Nanobody design against a HicB family antitoxin

A binder at this site has to cover exposed hydrophobic side chains while accommodating the acidic groups around them, which are costly to take out of water. The site spans several strands and a helix of a type II toxin-antitoxin system HicB family antitoxin from Parasutterella. All structures and changes in binding described here are computed, not measured.

Target sequence: MRLSYPCEVSRDPESGQVILECKNPSAFAFGDSLEAAEMDMHSLLLDCVADYVDEGKIFPTTVKRPKKNEVSVELTASETVKVLFLNSMIETRTKPIQIARRLGVAKQEVTRILNPRQKTKIDTLERAIEATGKKLIYSVV

Starting nanobody: QLQLVESGGGLVQAGGSMRLSCAASRNIVNVPVGWHRQAPGKQRELVAKIEGTSTSYADSVKGRFTISRDNTKNTVYLQMNSLKVEDTAVYYCAAYVREEKEFYWGQGTQVTVSS

This is the structural model for those sequences.
């Protein structure tokens, strides 16, 4: 299931800016429309993932919750799996050099795999998760 | 209260460059800041935003405009390159103060791009 982050929606009455607030992670997005603010929040969430990894912190793994005055901002399927991989590295204390060694890839390729904004093929993400000692499970319901 | 003062606007020929400054009255390190513009007869639009290390831009200015921040001066900049007549507008900086749930706006600075 894709990760999704509930965001409170409000509007600034003077400018008409649409404001989204995500509480966990703590982030604020705004734009000229709801769609623009949602795109801004999605981009900001990816930057938050990078910041959490740099700080050695587990990124929240949240799914949509129904509440009034909220919208959910979703990650893509590949972004979702990458967050799970990055959290697994932190949980298992696996270092980037160990990922490079266990995958048999260059340091530059590991840098791309660690980057939340870079697309990574599912086969590579599966191997990366396995390199942390965990398994990626597939199901269709 | 947060006060914002824009400067750097003026007249410039198409294809030219200009840098706008937004000086804040207090520390804005953790404050989302955006540059907005309003052309005559048009709605105000968000042009660029900076929050922490994250930046974003309207499609109409991507590759031409760069938002940046100098935390030692509590100042946010908008570097505008390859200016077009369509970029003519009053430019406003705005900061969103989370604790107050309010936008604070500067007075605006006029940018005029002549052909």
């Amino acid at each position: 299931m894709r990760l999704s982050y509930p965001c409170e929606v409000s509007r600034d009455p003077e400018s008409g800016q649409v404001i989204l607030e995500c509480k966990n992670p703590s982030a604020f997005a705004f734009g000229d429309s709801l769609e623009a603010a949602e795109m801004d929040m999605h981009s900001l969430l990816l930057d938050c993932v990078a910041d959490y990894v740099d700080e050695g912190k587990i990124f929240p793994t949240t799914v949509k919750r129904p509440k009034k005055n909220e919208v959910s901002v979703e990650l893509t399927a590949s972004e979702t799996v990458k967050v799970l991989f990055l959290n697994s590295m932190i949980e298992t204390r696996t270092k980037p050099i160990q990922i490079a060694r266990r995958l048999g890839v260059a340091k530059q390729e590991v840098t791309r795999i660690l980057n939340p904004r870079q697309k990574t093929k599912i086969d590579t993400l599966e191997r990366a998760i396995e390199a942390t000692g965990k398994k990626l499970i597939y199901s269709v319901v | 209260q947060l006060q914002l003062v824009e400067s750097g606007g003026g007249l410039v020929q198409a294809g030219g460059s200009m840098r706008l400054s937004c000086a804040a009255s207090r520390n804005i390190v953790n404050v989302p800041v955006g540059w907005h513009r309003q052309a005559p007869g048009k709605q105000r639009e968000l042009v660029a935003k900076i929050e922490g290390t994250s930046t974003s831009y309207a499609d109409s200015v991507k590759g031409r405009f760069t938002i940046s921040r100098d935390n030692t001066k509590n100042t946010v900049y908008l570097q505008m390159n390859s200016l077009k007549v369509e970029d003519t507008a009053v430019y406003y900086c705005a900061a969103y103060v989370r604790e107050e749930k309010e936008f604070y706006w500067g007075q605006g600075t006029q940018v005029t791009v002549s052909s």

Numbering runs sequentially along each chain and follows no antibody scheme. Every substitution is in the nanobody, and each mutant is compared with its parent, the best design so far.

1. Asn30 to Asp, Glu51 to Gln and Ser56 to Thr are together predicted to improve binding. In CDR2, Gln51 settles against target Leu44, which glutamate only grazes, and Thr56 keeps serine's hydrogen bond to target Asp40. Position 30 has no steady contact either way. Removing a negative charge near the acidic helix may help, although no substitution is isolated. This mutant becomes the parent.

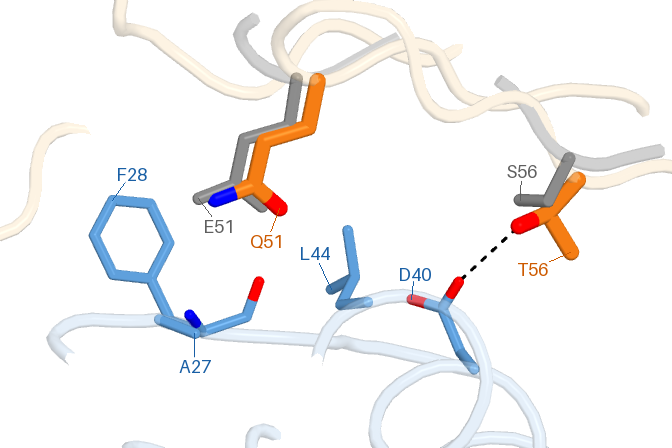
Glu51 to Gln and Ser56 to Thr, with old side chains gray, new ones orange, and target Ala27, Phe28, Asp40 and Leu44 blue. Dashes in these pictures mark polar contacts in a single prediction; the discussion ignores those that don't recur across predictions.

2. Ser54 to Arg, Arg98 to Gln and Phe103 to Met leave predicted binding about the same. Arg54 replaces a hydrogen bond to target Asp47 with salt bridges to Asp40 and Asp47. In CDR3, Gln98 hydrogen-bonds to target Glu21 instead of Ser26, and Met103 loses target Ile19. Gains and losses may cancel, and the parent stays.

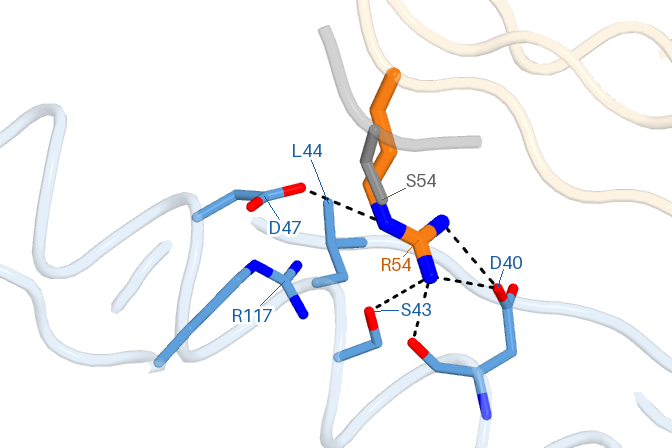
Ser54 to Arg beside target Asp40, Ser43, Leu44, Asp47 and Arg117.

3. Thr56 to Arg, Tyr96 to Arg and Arg98 to Leu are expected to hurt badly. The mutant cannot be placed reliably, so its contacts are unknown. In the parent, Tyr96 lies against target Ile19 and Phe28, a hydrophobic patch probably ill suited to a charge.

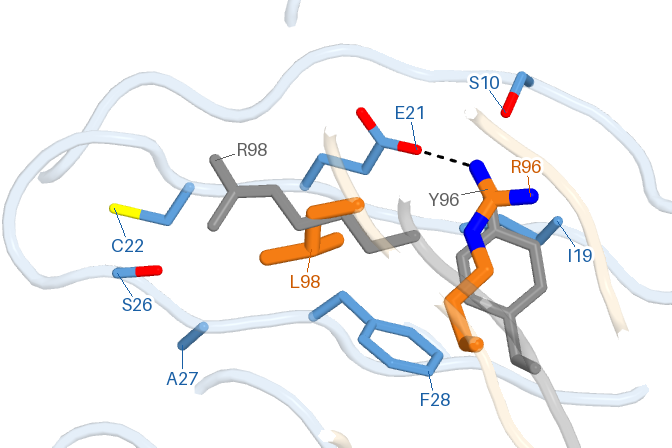
Arg98 to Leu and Tyr96 to Arg near target Ile19, Glu21, Ser26 and Phe28.

4. With Phe103 to Val alone, predicted binding is weaker. The ring spans target Asp12, Gln17, Ile19 and Phe30, whereas valine reaches only Asp12. Framework Leu46 also loses its backbone hydrogen bond to target Asp32. Valine appears too small for this space.

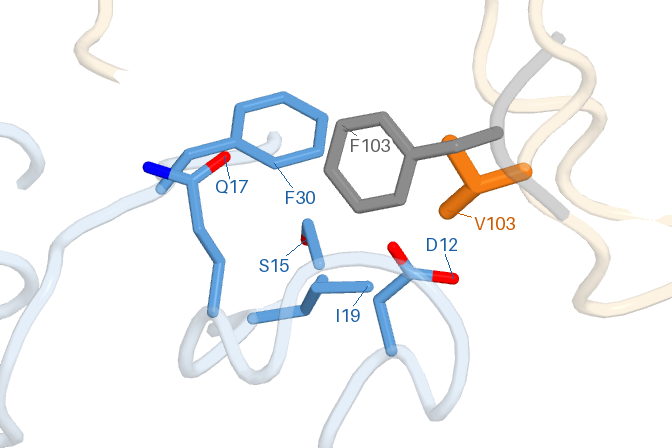
Phe103 to Val among target Asp12, Gln17, Ile19 and Phe30.

5. Thr56 to Val, Tyr96 to Arg and Arg98 to Ala are predicted to be very harmful. No dependable complex emerges. Arg96 recurs from mutant 3 and is a suspect, but both mutants also replace the side chains that hydrogen-bond to target Asp40 and Ser26.

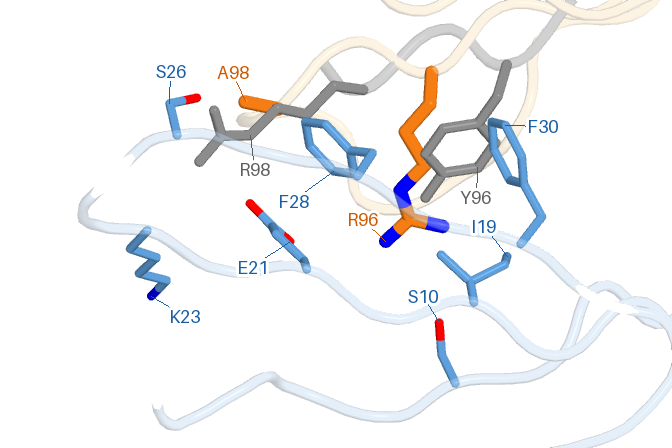
Tyr96 to Arg and Arg98 to Ala with target Ile19, Ser26, Phe28 and Phe30.

6. Gln51 to Arg is expected to help. Arginine retains target Leu44, rests against Phe28, hydrogen-bonds to that residue's backbone and forms a salt bridge with Asp40. These gains seem to outweigh the hydrogen bonds lost by binder Ser54 and Thr56. Arg51 is carried forward.

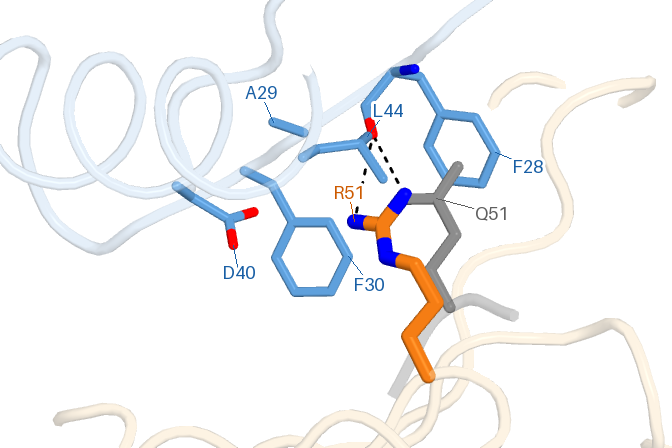
Gln51 to Arg beside target Phe28, Asp40 and Leu44.

7. Lys49 to Arg, Arg51 to Ser and Ser54 to Leu are predicted to impair binding severely. The binding geometry becomes uncertain. In the parent, Lys49 and Arg51 both bond to target Asp40 and to strand backbone, an arrangement that a bulkier group at 49 or a short serine at 51 may disrupt.

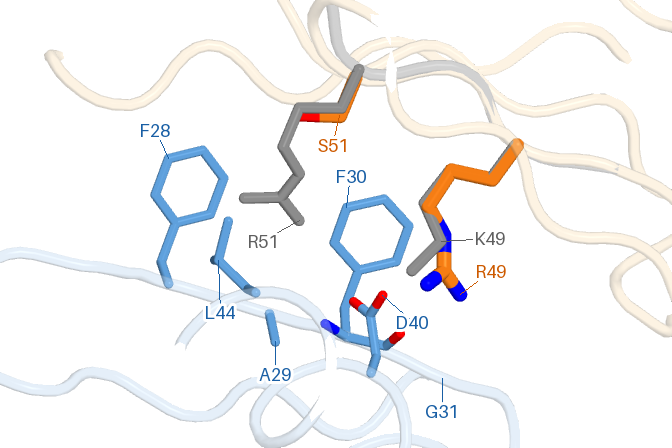
Lys49 to Arg and Arg51 to Ser, overlaid on the parent's pose, with target Phe28, Phe30, Asp40 and Leu44.

8. With Ser54 to Arg and Lys101 to Arg, predicted binding is stronger. Where serine only brushes target Asp47, Arg54 pairs with Asp40 and Asp47, hydrogen-bonds to Ser43 and contacts Leu44, despite the nearby positive charge of target Arg117. Position 101, previously without a steady partner, gains a salt bridge to target Glu8, while Arg51 gives up its bridge to target Asp40. Both new arginines plausibly contribute, and both are kept.

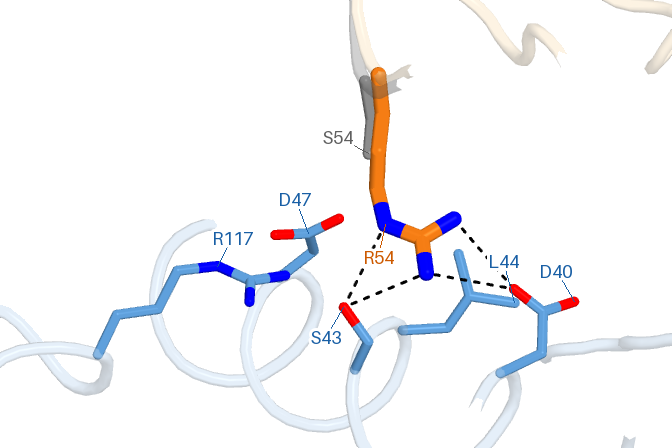
Ser54 to Arg among target Asp40, Ser43, Leu44, Asp47 and Arg117.

9. Val31 to Ala, in CDR1, is predicted to be harmful. Neither side chain has a steady target contact, so direct interactions do not explain this. The effect may be indirect, since Arg51 loses its packing against target Phe28 and Arg98 its hydrogen bond to the backbone of target Ala27.

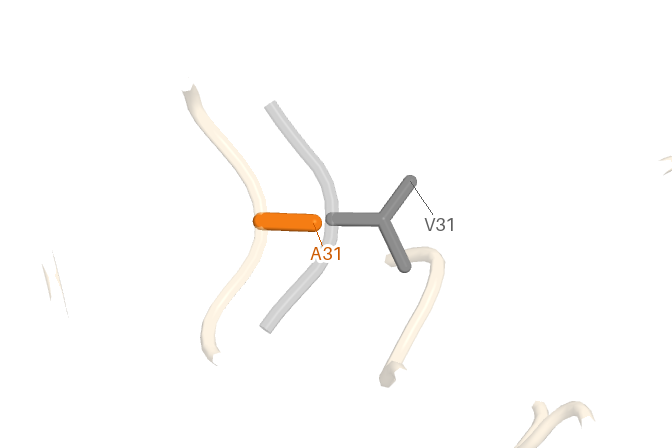
Val31 to Ala, with no target residue close enough to draw.

10. After Arg51 to Ile, predicted binding is much weaker. Isoleucine hardly reaches target Phe28, loses Leu44 and has no polar group to offer the Phe28 backbone. Binder Pro32 and Tyr96 also lose target Phe30. Hydrophobic bulk alone seems insufficient here.

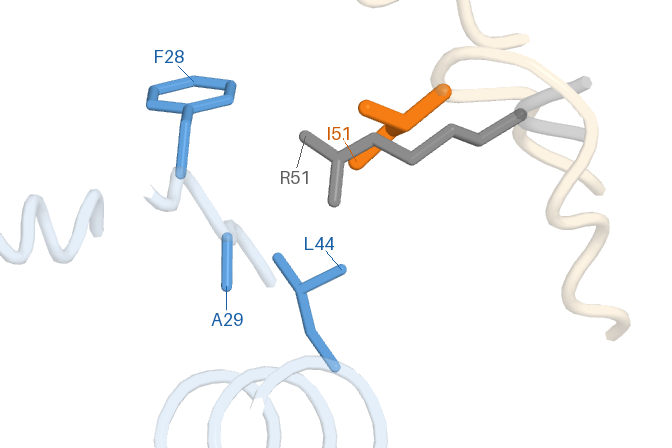
Arg51 to Ile near target Phe28, Ala29 and Leu44.

11. Arg51 to Asp with Phe103 to Trp is expected to hurt greatly. Without a trustworthy structure, the cause is open. Aspartate would put a negative charge near target Asp40, and tryptophan may crowd the space beside target Ile19 and Phe30.

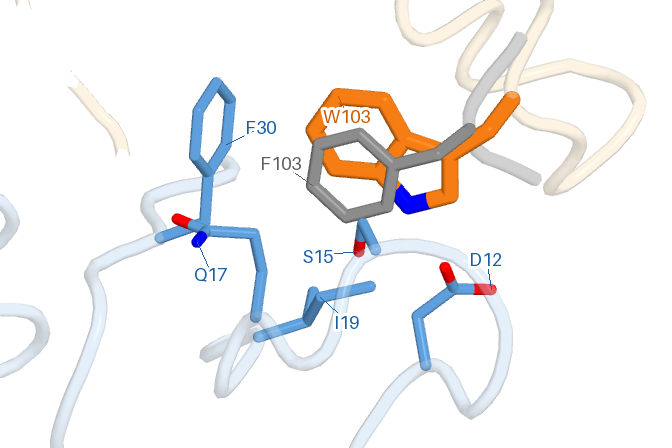
Phe103 to Trp with target Asp12, Gln17, Ile19 and Phe30.

12. Pro32 to Gly is predicted to impair binding. The proline ring in CDR1 sits against target Phe28 and Phe30, which glycine scarcely meets. Lost packing or a looser loop may be responsible in this parent, even though Arg51 regains its salt bridge to target Asp40.

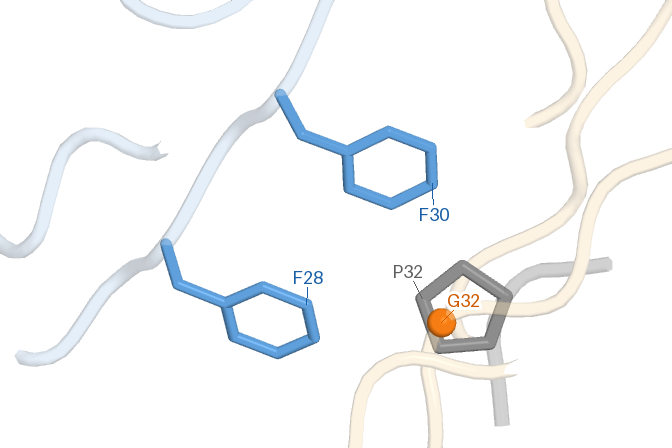
Pro32 to Gly facing target Phe28 and Phe30.

13. Arg54 to Lys, Tyr96 to Lys and Phe103 to Trp make predicted binding far weaker. No reliable placement is found. Lysine preserves the charge facing target Asp40 and Asp47, so suspicion falls more on the two altered aromatic contacts with target Ile19 and Phe30, though neither is isolated.

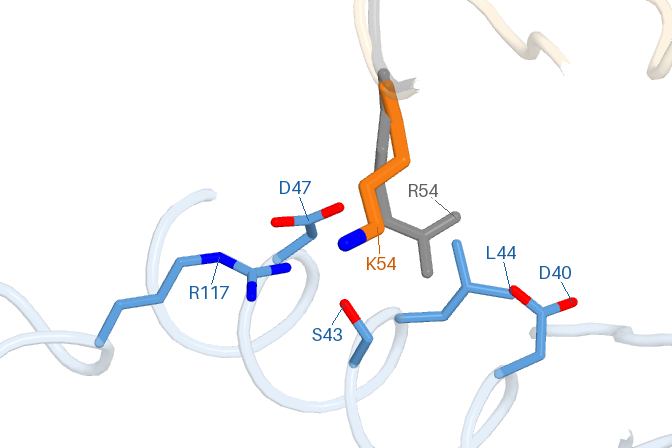
Arg54 to Lys, overlaid on the parent's pose, with target Asp40, Ser43, Leu44 and Asp47.

14. Pro32 to Ala and Arg101 to Lys are predicted to be harmless, with no clear gain. Alanine keeps proline's contacts with target Phe28 and Phe30. Lysine loses the salt bridge to target Glu8, suggesting that this bridge is dispensable. The parent is retained.

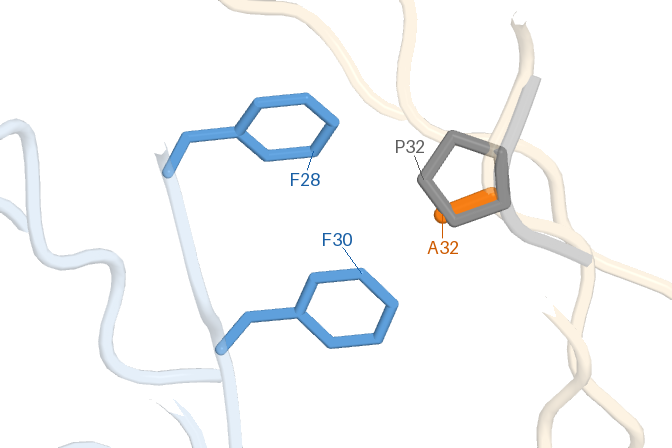
Pro32 to Ala beside target Phe28 and Phe30.

15. Pro32 to Met and Arg98 to Lys are expected to hurt. Methionine keeps target Phe30 but loses Phe28. Lys98 still touches target Phe28 but lacks arginine's salt bridge to Glu21 and hydrogen bonds to Ser26 and the Ala27 backbone. That network probably depends on arginine's broad guanidinium group, although either substitution could cause the decline.

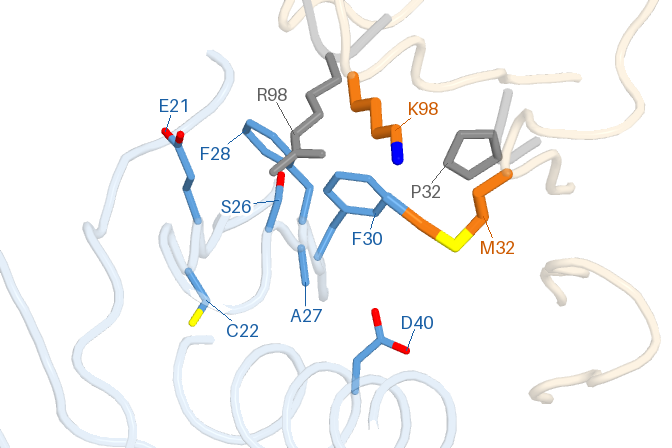
Arg98 to Lys and Pro32 to Met with target Glu21, Ser26, Ala27, Phe28 and Phe30.

16. Val31 to Ala, Pro32 to Gly and Arg51 to Gln are together predicted to be helpful. Gln51 loses target Leu44 but keeps the packing and backbone hydrogen bond at Phe28, which binder Ala31 and Gly32 only skim. Trp105 gains a hydrogen bond to target Asp12, and Arg101 a contact with target Glu21. Each CDR1 substitution is unfavorable alone, and arginine outperforms glutamine in mutant 6, so the effects appear interdependent. Perhaps the smaller residues jointly let the nanobody settle differently. All three are kept.

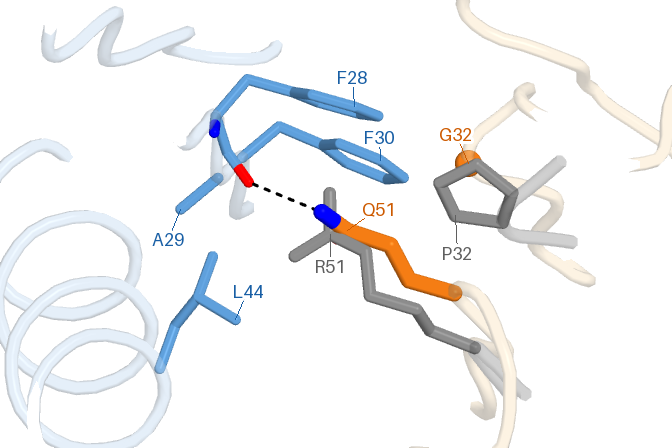
Arg51 to Gln and Pro32 to Gly near target Phe28, Phe30 and Leu44.

17. With Ala31 to Ser, Gly32 to Glu and Phe103 to His, predicted binding is much weaker. The modelled complex is too uncertain to assign contacts. All three add polarity near target Phe28 or Phe30, which may make those rings costlier to cover.

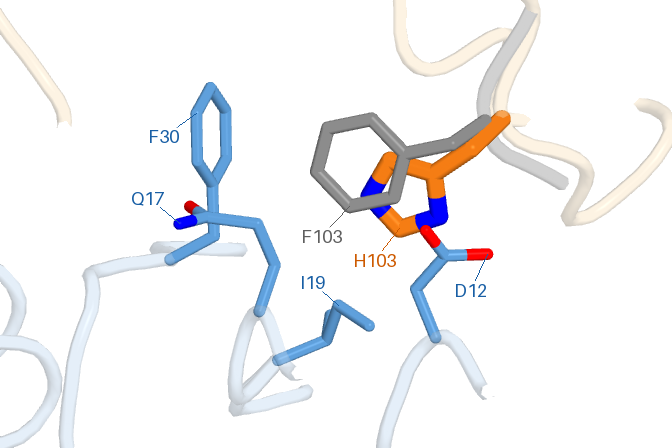
Phe103 to His, overlaid on the parent's pose, with target Asp12, Gln17, Ile19 and Phe30.

Mutant 16 is the best design overall, with a confidently modelled interface and far stronger predicted binding than the start. It carries Asn30 to Asp, Val31 to Ala, Pro32 to Gly, Glu51 to Gln, Ser54 to Arg, Ser56 to Thr and Lys101 to Arg.

Final nanobody: QLQLVESGGGLVQAGGSMRLSCAASRNIVDAGVGWHRQAPGKQRELVAKIQGTRTTYADSVKGRFTISRDNTKNTVYLQMNSLKVEDTAVYYCAAYVREEREFYWGQGTQVTVSS

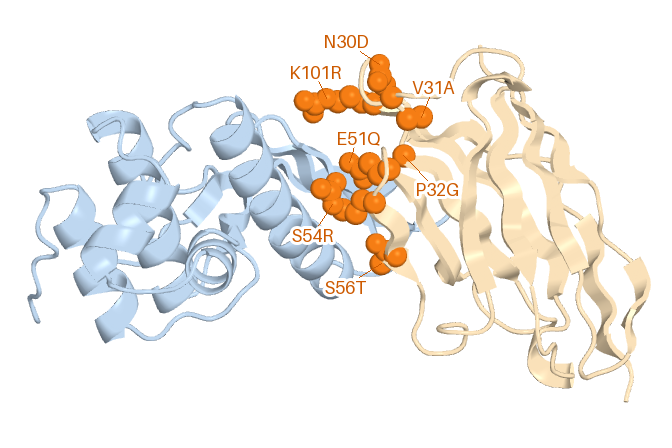
The final complex, with the target pale blue, the binder pale orange and side chains that differ from the start as orange spheres.

The predictions favor an aromatic center bordered by positive charges and hydrogen-bond donors. Binder Tyr96 and Phe103 together cover target Ile19, Phe28 and Phe30. Around them, binder Lys49, Arg54 and Arg98 pair with target Asp40, Asp47 and Glu21, respectively, while position 101 appears to accept arginine or lysine. Position 51 does best with a long donor, glutamine or arginine, that reaches the backbone of target Phe28. Position 32 favors compact residues: proline or alanine alongside Arg51, or glycine alongside Ala31 and Gln51.

The predictions disfavor valine at 103, isoleucine at 51, and either Ala31 or Gly32 introduced alone. On the less certain evidence of combined substitutions, they also discourage a positive charge at 96, short side chains at 51, added polarity over the target's phenylalanines, and loss of the hydrogen-bond network around binder Arg98.